The target was a bacterial four-helix bundle protein, or possibly one domain of it. The site lay mainly along its helices and took in a connecting loop, with nonpolar side chains bordered by polar and charged ones.

Target sequence: MMITQNANVKSQNMNLNPKTDLRYRSYLFSIEVIKFINTLPDKKVYWVIVDQLLRCATSIGANIVEAKSASSRKDFIKFYEIALKSANETKYWLALLRDATEADKSRIAVLLNEVEEISKMLGSSVITLKNKKF

The starting design, a three-helix minibinder of 72 residues: MSRILRRFAEFLEFLIENRGKFSKEELKRKLREAAAALRALRDYFEEEGDEASVEVADELFEETEELFEELR

A model of the two together, with the target as the first chain:
């Protein structure tokens, strides 16, 4: 309830659209990353990357949720920027898995495409907010 | 216990043993990230019907919350 009370996003009786609901899309992405991580061999090189990947991936949604609770526009922008940074870090760890290990490249490509779309949505939101159209 | 959950248990032990090496803000950030990951893992294990792993994830989440509370 305390430090991540807004990070728990589940499908409910509402119609959520991942293409337009960044919070829900980020939650689904986190679940897909976990599913992928559970397919990886029990080797030390995977565990170093997995620790970073999981934390970065789940941080995207956590920071979007924190933004929704922000008390100022400045703080809202800051949380979205952190989420964008987390998305870019996620791309790095996925690319490292793809290029340095025997992990399934086609599954990694799907995850890379999704986090790229999430980062584009975050980037667009940051640009809009900084242009002060509110 | 799932190897992912074992890694989180080891991470929390590392934070406890080395808490003096981190600023308060660094610890809060690390715990926030761990808590988000643990909640996502719990939901995953629940969907898979792995009740034992759900219990472990909940225990690790409670430990994470306790550490965060100590930093208040």
């Amino acid at each position: 309830m305390m430090i991540t009370q807004n990070a728990n996003v589940k499908s409910q009786n509402m119609n959520l659209n991942p293409k337009t609901d960044l919070r829900y899309r980020s939650y689904l992405f986190s679940i897909e990353v976990i599913k992928f991580i559970n397919t990886l061999p029990d080797k030390k090189v995977y565990w170093v990357i997995v620790d970073q990947l999981l934390r970065c991936a789940t941080s995207i949604g956590a920071n979007i949720v924190e933004a929704k609770s922000a008390s100022s526009r400045k703080d809202f922008i800051k949380f979205y920027e952190i989420a964008l940074k987390s998305a870019n870090e996620t791309k790095y760890w996925l690319a490292l898995l793809r290029d340095a290990t025997e992990a399934d490249k086609s599954r990694i490509a799907v995850l890379l495409n999704e986090v790229e779309e999430i980062s584009k949505m975050l980037g667009s939101s940051v640009i809009t907010l900084k242009n002060k159209k509110f | 216990m799932s190897r992912i959950l074992r890694r989180f248990a080891e991470f929390l032990e590392f934070l406890i043993e080395n808490r003096g090496k981190f600023s308060k803000e660094e610890l809060k950030r690390k715990l926030r990230e761990a808590a988000a990951a643990l909640r996502a893992l719990r939901d995953y294990f629940e969907e898979e019907g792995d009740e034992a792993s759900v219990e472990v994830a909940d225990e690790l989440f409670e430990e994470t919350e306790e550490l965060f509370e100590e930093l208040r």

At the outset, the binder's first helix lay against target residues I37, W47, D51 and L54, its second reached I34, N38 and T58, and its third touched I3 near the target's N terminus. Each mutant was made from the best design so far, the incumbent, and compared with it. All structures and changes in binding came from computation, not from experiment.

## Mutant 1: I4->F and Y44->W

Two binder side chains grew at once. I4, in the first helix, had rested against target I37 and W47. Y44, in the second, had lain across target I34, K35 and N38, hydrogen bonding to N38. Predicted affinity decreased. No reliable bound structure emerged, so crowding by the larger rings was only a guess, and neither substitution could be singled out.

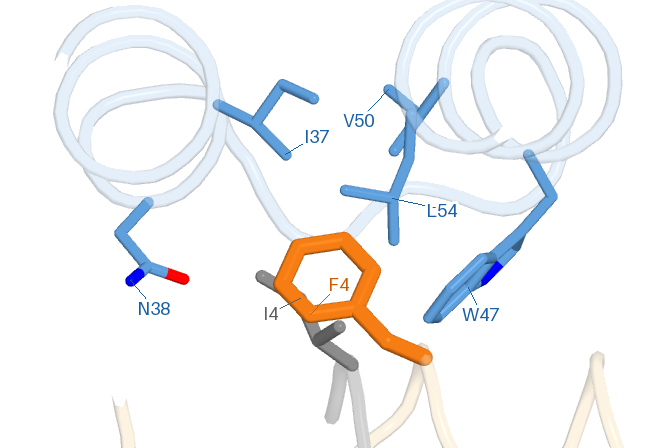
Binder I4->F near target I37, W47 and L54, with the old side chain in gray, the new one in orange and target residues in blue. Dashes in these pictures mark polar contacts in a single prediction; the text counts only contacts that most of the models share.

## Mutant 2: Y44->Q

Glutamine replaced the binder tyrosine that had covered target I34 and K35 and bonded to N38. By the model, this mutant was less likely to bind, and its placement was uncertain. Glutamine can form hydrogen bonds but lacks a broad, rigid face, which suggested that a polar group alone was not enough here.

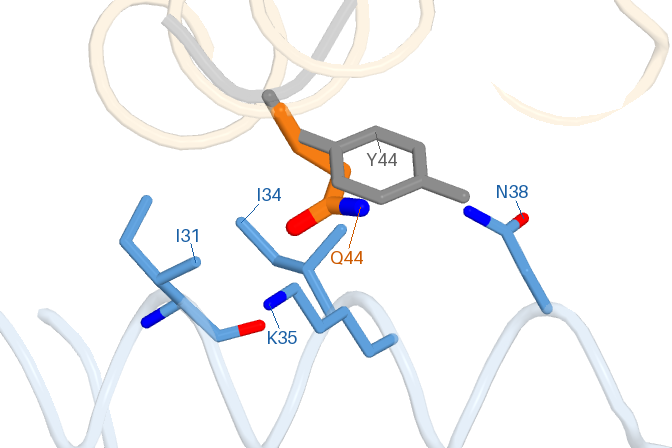
Binder Y44->Q, laid onto the earlier design's pose, beside target I31, I34, K35 and N38.

## Mutant 3: R32->S and E47->D

Both substitutions shortened side chains in the binder's second helix, where R32 had leaned on target I3 and E47 had no lasting partner on the target. The pair was expected to reduce affinity. The new contacts could not be established. Serine and aspartate both favor helices less than the residues they replaced, so a less stable helix was as plausible a cause as lost packing.

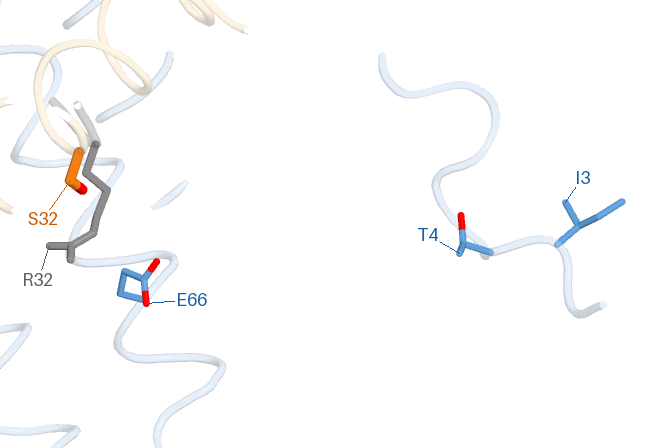
Binder R32->S near target I3, T4 and E66.

## Mutant 4: E46->P

Proline took the place of binder E46, a second-helix residue that had formed a salt bridge with target K10. Predicted affinity fell, and the complex had no dependable arrangement. Proline carries no charge and lacks the backbone NH that helices use for hydrogen bonding, so it may have both removed the ion pair and distorted the helix.

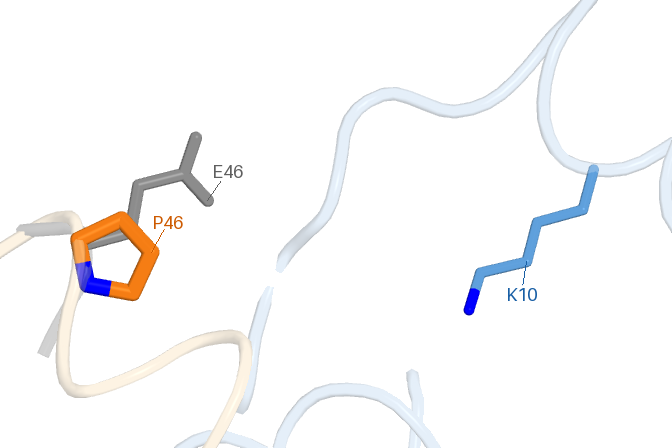
Binder E46->P beside target K10.

## Mutant 5: F61->I and F68->L

Two rings in the binder's third helix became smaller aliphatic groups. F61 had only grazed target T4, whereas F68 had sat against target I3. The model judged binding less likely and could not place the mutant with confidence. The phenylalanines may have supported the binder's own core or its contact with the target's N terminus, but their roles could not be separated.

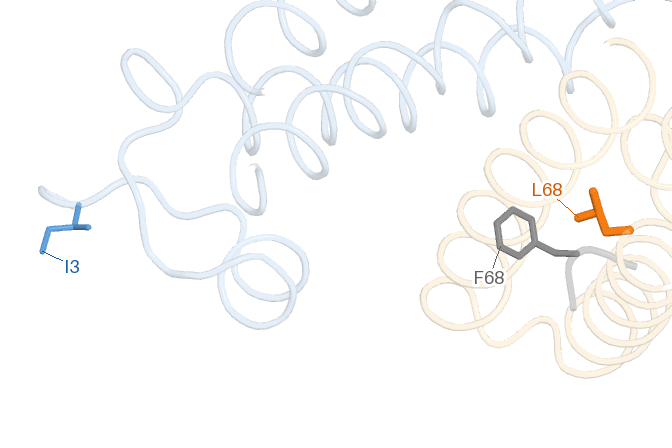
Binder F68->L beside target I3.

## Mutant 6: R32->W and A36->E

In the binder's second helix, R32 had touched target I3, and A36 had been just within reach of target T58 and A62. Changing them to tryptophan and glutamate decreased predicted affinity. No trustworthy structure showed why. Glutamate might have been too large for the alanine's space, though the bulky tryptophan could equally have been responsible.

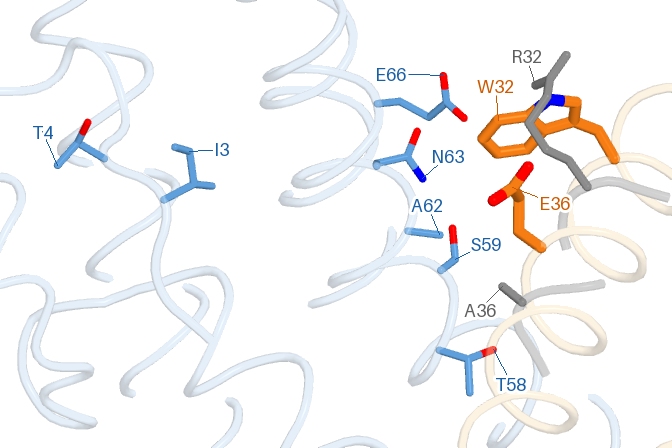
Binder R32->W and A36->E near target I3, T58, A62 and E66.

## Mutant 7: Y44->D

Aspartate was substituted for binder Y44, the ring lying over target I34, K35 and N38. This was expected to reduce affinity, and the binding geometry was left unresolved. An acid might have attracted target K35, but such a short, charged group probably could not replace the ring's nonpolar cover of I34.

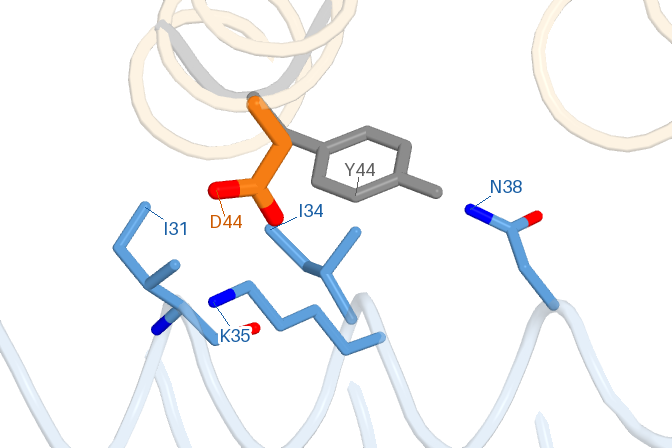
Binder Y44->D, laid onto the earlier design's pose, with target I31, I34, K35 and N38.

## Mutant 8: R7->L and R32->P

Two binder arginines were exchanged. R7, in the first helix, had lain against target W47 and formed a salt bridge with D51, while R32 had contacted target I3. The mutant was less likely to bind, by the model, and had no well-defined position on the target. Leucine could not pair with an aspartate, and a proline could have disrupted the second helix. Either might have sufficed.

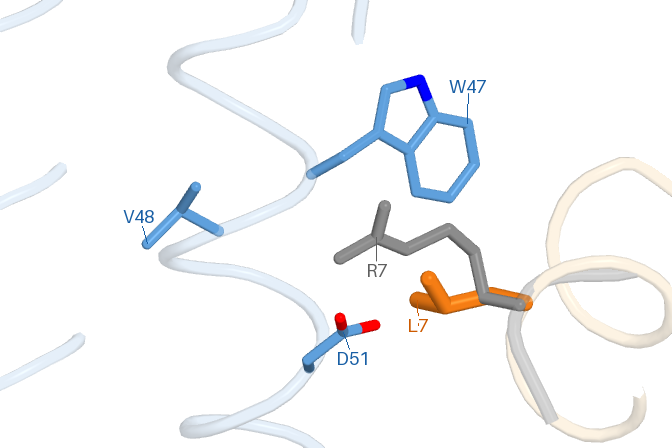
Binder R7->L, laid onto the earlier design's pose, near target W47, V48 and D51.

## Mutant 9: E33->Q and A40->Y

These second-helix binder residues had made only glancing contacts, E33 with target R55, T58 and S59, and A40 with target I31, I34 and T58. Predicted affinity was essentially unchanged, and the starting design remained the incumbent.

The new Y40 lay against target Y27, S30 and T58, while Q33 still brushed target R55 and S59. Elsewhere, binder F11 met target R55 and binder F68 met target M2. The added contact brought no net benefit, perhaps because fitting in the ring or removing the charge had an offsetting cost.

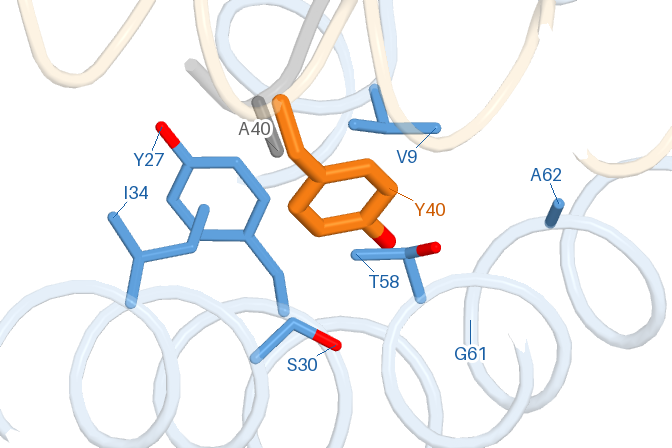
Binder A40->Y among target Y27, S30, I34 and T58.

## Mutant 10: Y44->W and F68->M

Tryptophan replaced binder Y44, the partner of target I34, K35 and N38, and methionine replaced binder F68, which had adjoined target I3. Computed affinity dropped, with no credible bound structure to inspect. Tryptophan may have been unable to reproduce the tyrosine's hydrogen bond, but here, as in mutant 1, a second substitution obscured its effect.

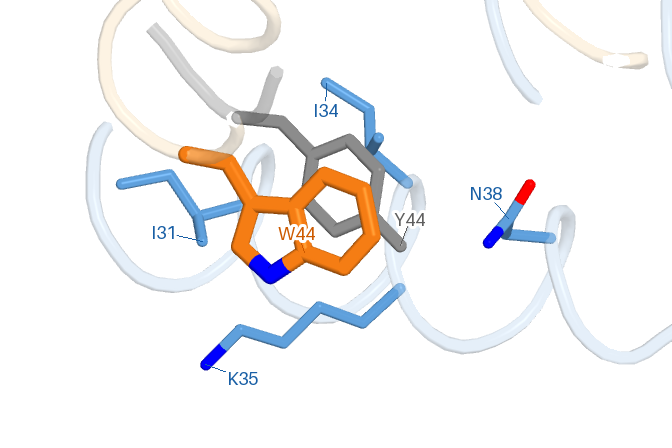
Binder Y44->W beside target I31, I34, K35 and N38.

## Mutant 11: F8->E

Binder F8, in the first helix, had made a hydrophobic contact with target L54 and was changed to glutamate. Predicted affinity increased greatly, and this mutant became the incumbent.

E8 still touched target L54 and added a salt bridge to R55, although it also came near the like-charged D51. Binder F11 settled against target R55, and binder A40 against target T58. In exchange, binder A37 lost its packing with target T58, binder D43 its hydrogen bond to target Y27, and binder Y44 its packing with target N38, though that hydrogen bond survived.

Glutamate probably suited this mixed surface because its methylene groups could meet the leucine while its carboxylate paired with the arginine. Phenylalanine had engaged only the nonpolar part.

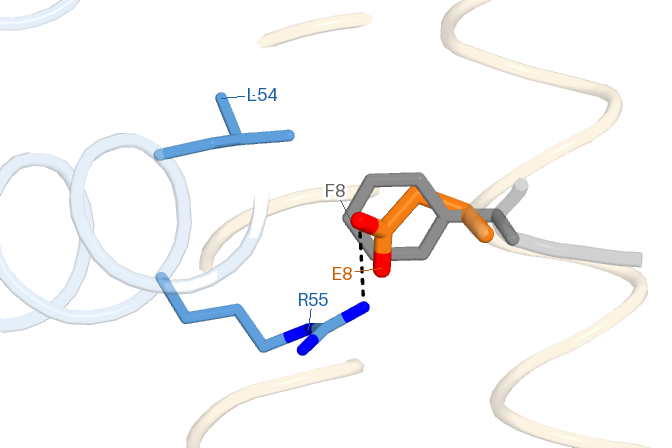
Binder F8->E beside target L54 and R55.

## Mutant 12: L31->A

With E8 carried forward, binder L31 in the second helix was trimmed to alanine. It had only skimmed target I3. Expected affinity stayed about level, and the substitution was not kept. A31 made no persistent contact with the target, suggesting that the leucine had contributed little to the interface.

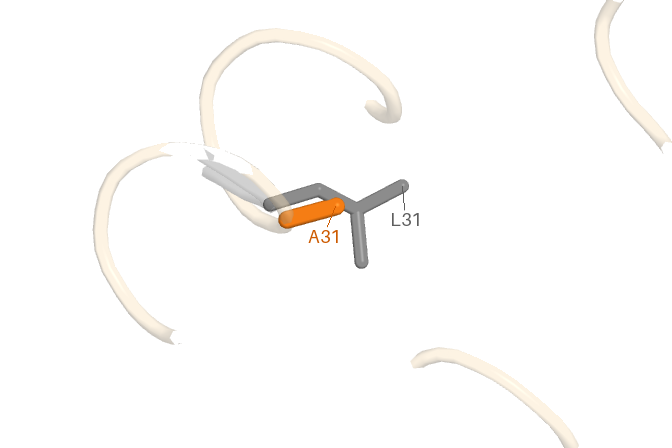
Binder L31->A, with no target residue close enough to be drawn.

## Mutant 13: R7->F and A37->T

Binder R7 had lain along target W47 and D51, forming a salt bridge with the latter. Binder A37 had touched target L54 and made a backbone hydrogen bond to T58. Together, the substitutions were expected to reduce affinity.

F7 touched target D51 without complementing its charge and no longer met W47. T37 kept target L54 and hydrogen bonded to R55 and T58. Binder R3 and R32 gained salt bridges to target D51 and E66, respectively, but binder I4 lost target I37, and binder E8 moved away from target L54 and D51. The new polar contacts apparently did not make up for a loosened first helix, although neither substitution was tested alone.

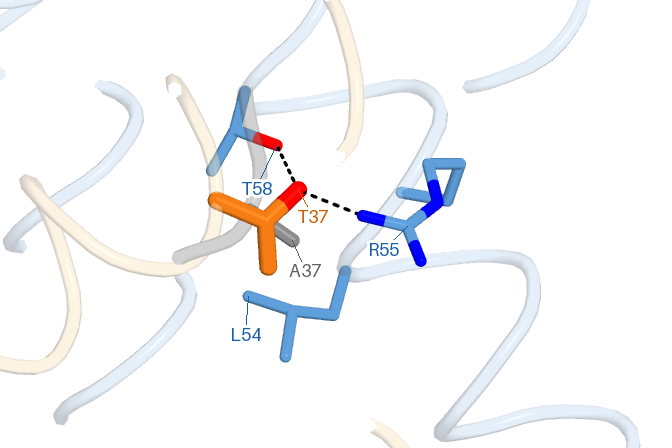
Binder A37->T near target L54, R55 and T58.

## Mutant 14: E8->Y and E65->L

Two binder glutamates were replaced. E8 had contacted target L54 and paired with R55, whereas E65, in the third helix, had no regular target contact. Predicted affinity decreased sharply.

Y8 retained target L54 but had no salt bridge, and L65 reached target I3. Binder E33 now paired with target R55, yet binder F11 lost that arginine, and binder A37 and A40 lost their respective hydrogen bond and packing with target T58. In light of mutant 11, returning to a ring at position 8 was the likelier cause, though E65->L could have contributed.

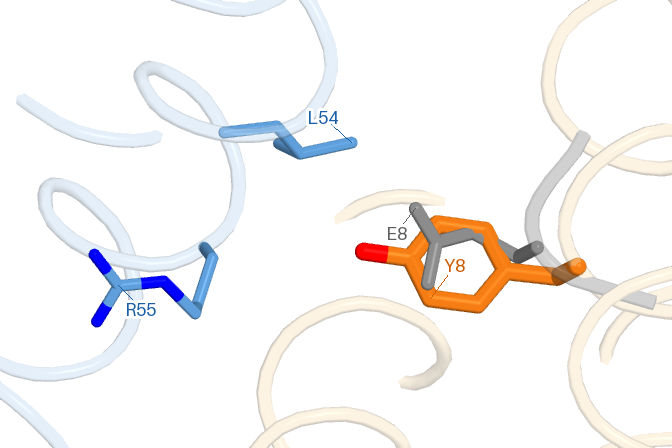
Binder E8->Y beside target L54 and R55.

## Mutant 15: A40->F

Binder A40, which had nestled against target T58 in the incumbent, was enlarged to phenylalanine. By the model, binding became far less likely.

The ring reached target N6, Y27, S30 and T58, and binder E65 touched target M1. However, target T58 lost both its packing with binder A36 and its backbone hydrogen bond with binder A37. The ring may have wedged the second helix away. Tyrosine had been tolerated here in mutant 9, but alongside E33->Q and before F8->E, so the cost of bulk might have depended on the closer fit around target T58 in the E8 design.

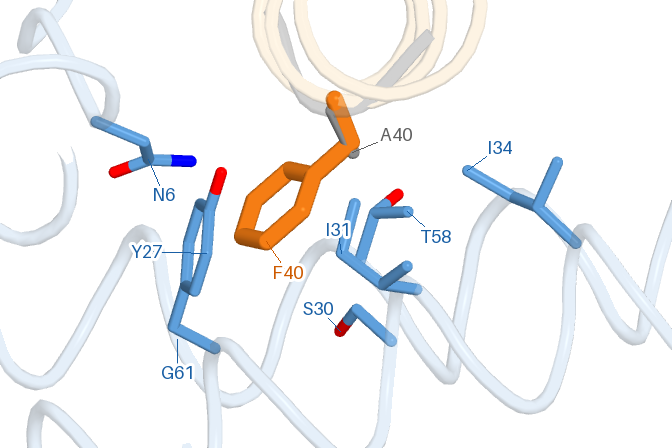
Binder A40->F among target N6, Y27, S30 and T58.

## Mutant 16: I4->L and F11->Y

Both substitutions lay in the binder's first helix, where I4 had rested on target I37 and F11 on target R55. The pair was expected to enhance affinity, and both joined E8 in the new incumbent.

L4 and Y11 kept the same partners, so the contacts did not explain the gain. Leucine generally favors helices more than isoleucine does, and tyrosine offers a more polar ring beside an arginine. Either could have helped, but neither was isolated.

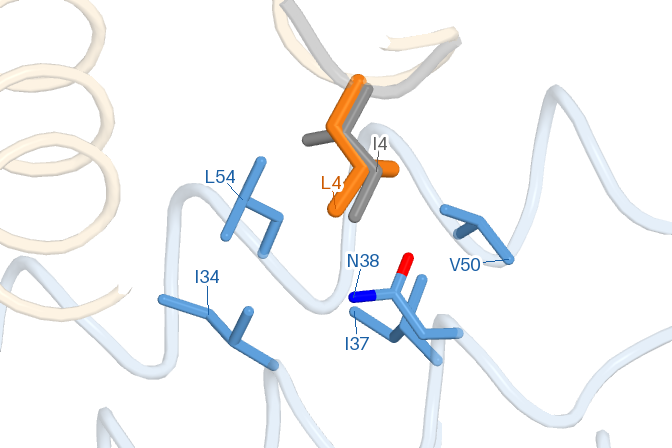
Binder I4->L near target I34, I37, V50 and L54.

## Mutant 17: Y44->V

Valine replaced binder Y44, which had still covered target I34 and K35 and hydrogen bonded to N38. A large decrease in predicted affinity followed.

V44 touched target I31 and I34 but gave up K35 and N38. Binder R32 gained a salt bridge to target E66, and binder E33 a hydrogen bond to target S59. Meanwhile, binder A37 and A40 lost their hold on target T58, and binder D43 left target Y27. Taken with the glutamine and aspartate mutants, this suggested that position 44 needed reach, a nonpolar face and a polar tip together.

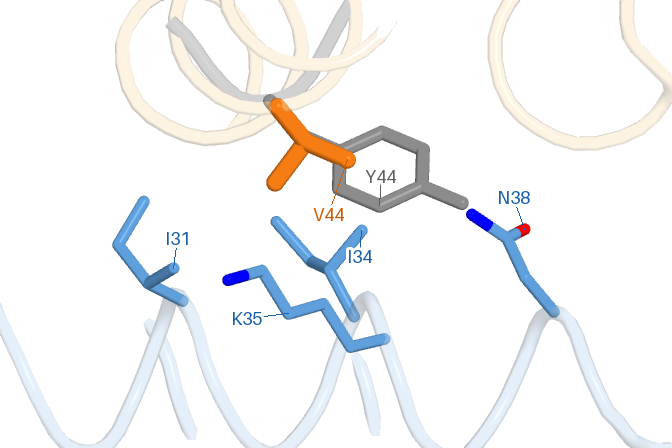
Binder Y44->V, with the old binder laid onto the new pose, beside target I31, I34, K35 and N38.

## The final design and what the target favored

The best design was mutant 16, which carried I4->L, F8->E and F11->Y. Its predicted affinity was far above that of the starting design, and its interface was modelled with confidence.

Final sequence: MSRLLRREAEYLEFLIENRGKFSKEELKRKLREAAAALRALRDYFEEEGDEASVEVADELFEETEELFEELR

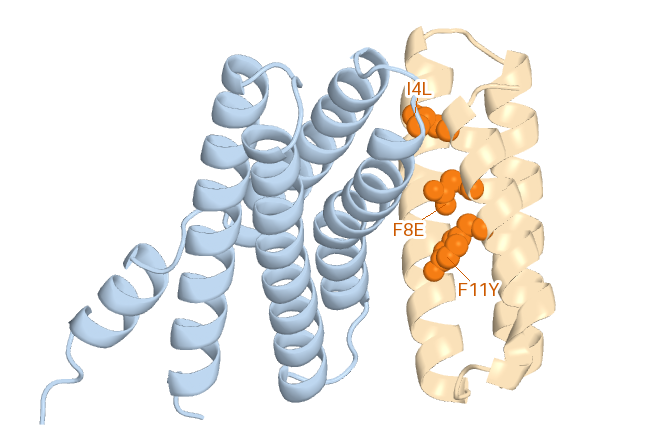
The whole final complex, with the target in pale blue, the binder in pale orange and the side chains that differ from the start as orange spheres.

The predictions favored an interface carried by the binder's first two helices. In the first, R3 hydrogen bonded to the target backbone at I37 and L40, aliphatic L4 met target I37, and R7 lay against target W47 while pairing with D51. The clearest gain came from glutamate at binder position 8, which served both target L54 and R55, with the aromatic residue at binder position 11 also resting on that arginine.

In the second helix, the predictions favored keeping alanines at 36, 37 and 40 close to target T58, whose backbone hydrogen bond with binder A37 vanished in every large decrease. Nonpolar binder L41 covered target I34 and L54, and tyrosine at binder position 44 spanned target I34, K35 and N38, outperforming every replacement tried alone.

They argued against a ring at binder position 8, phenylalanine at 40 once E8 was present, shorter residues at 44, proline within the second helix and, less certainly, removal of binder R7. Overall, they favored side chains that matched the target's neighboring nonpolar and charged groups while letting the helices sit close.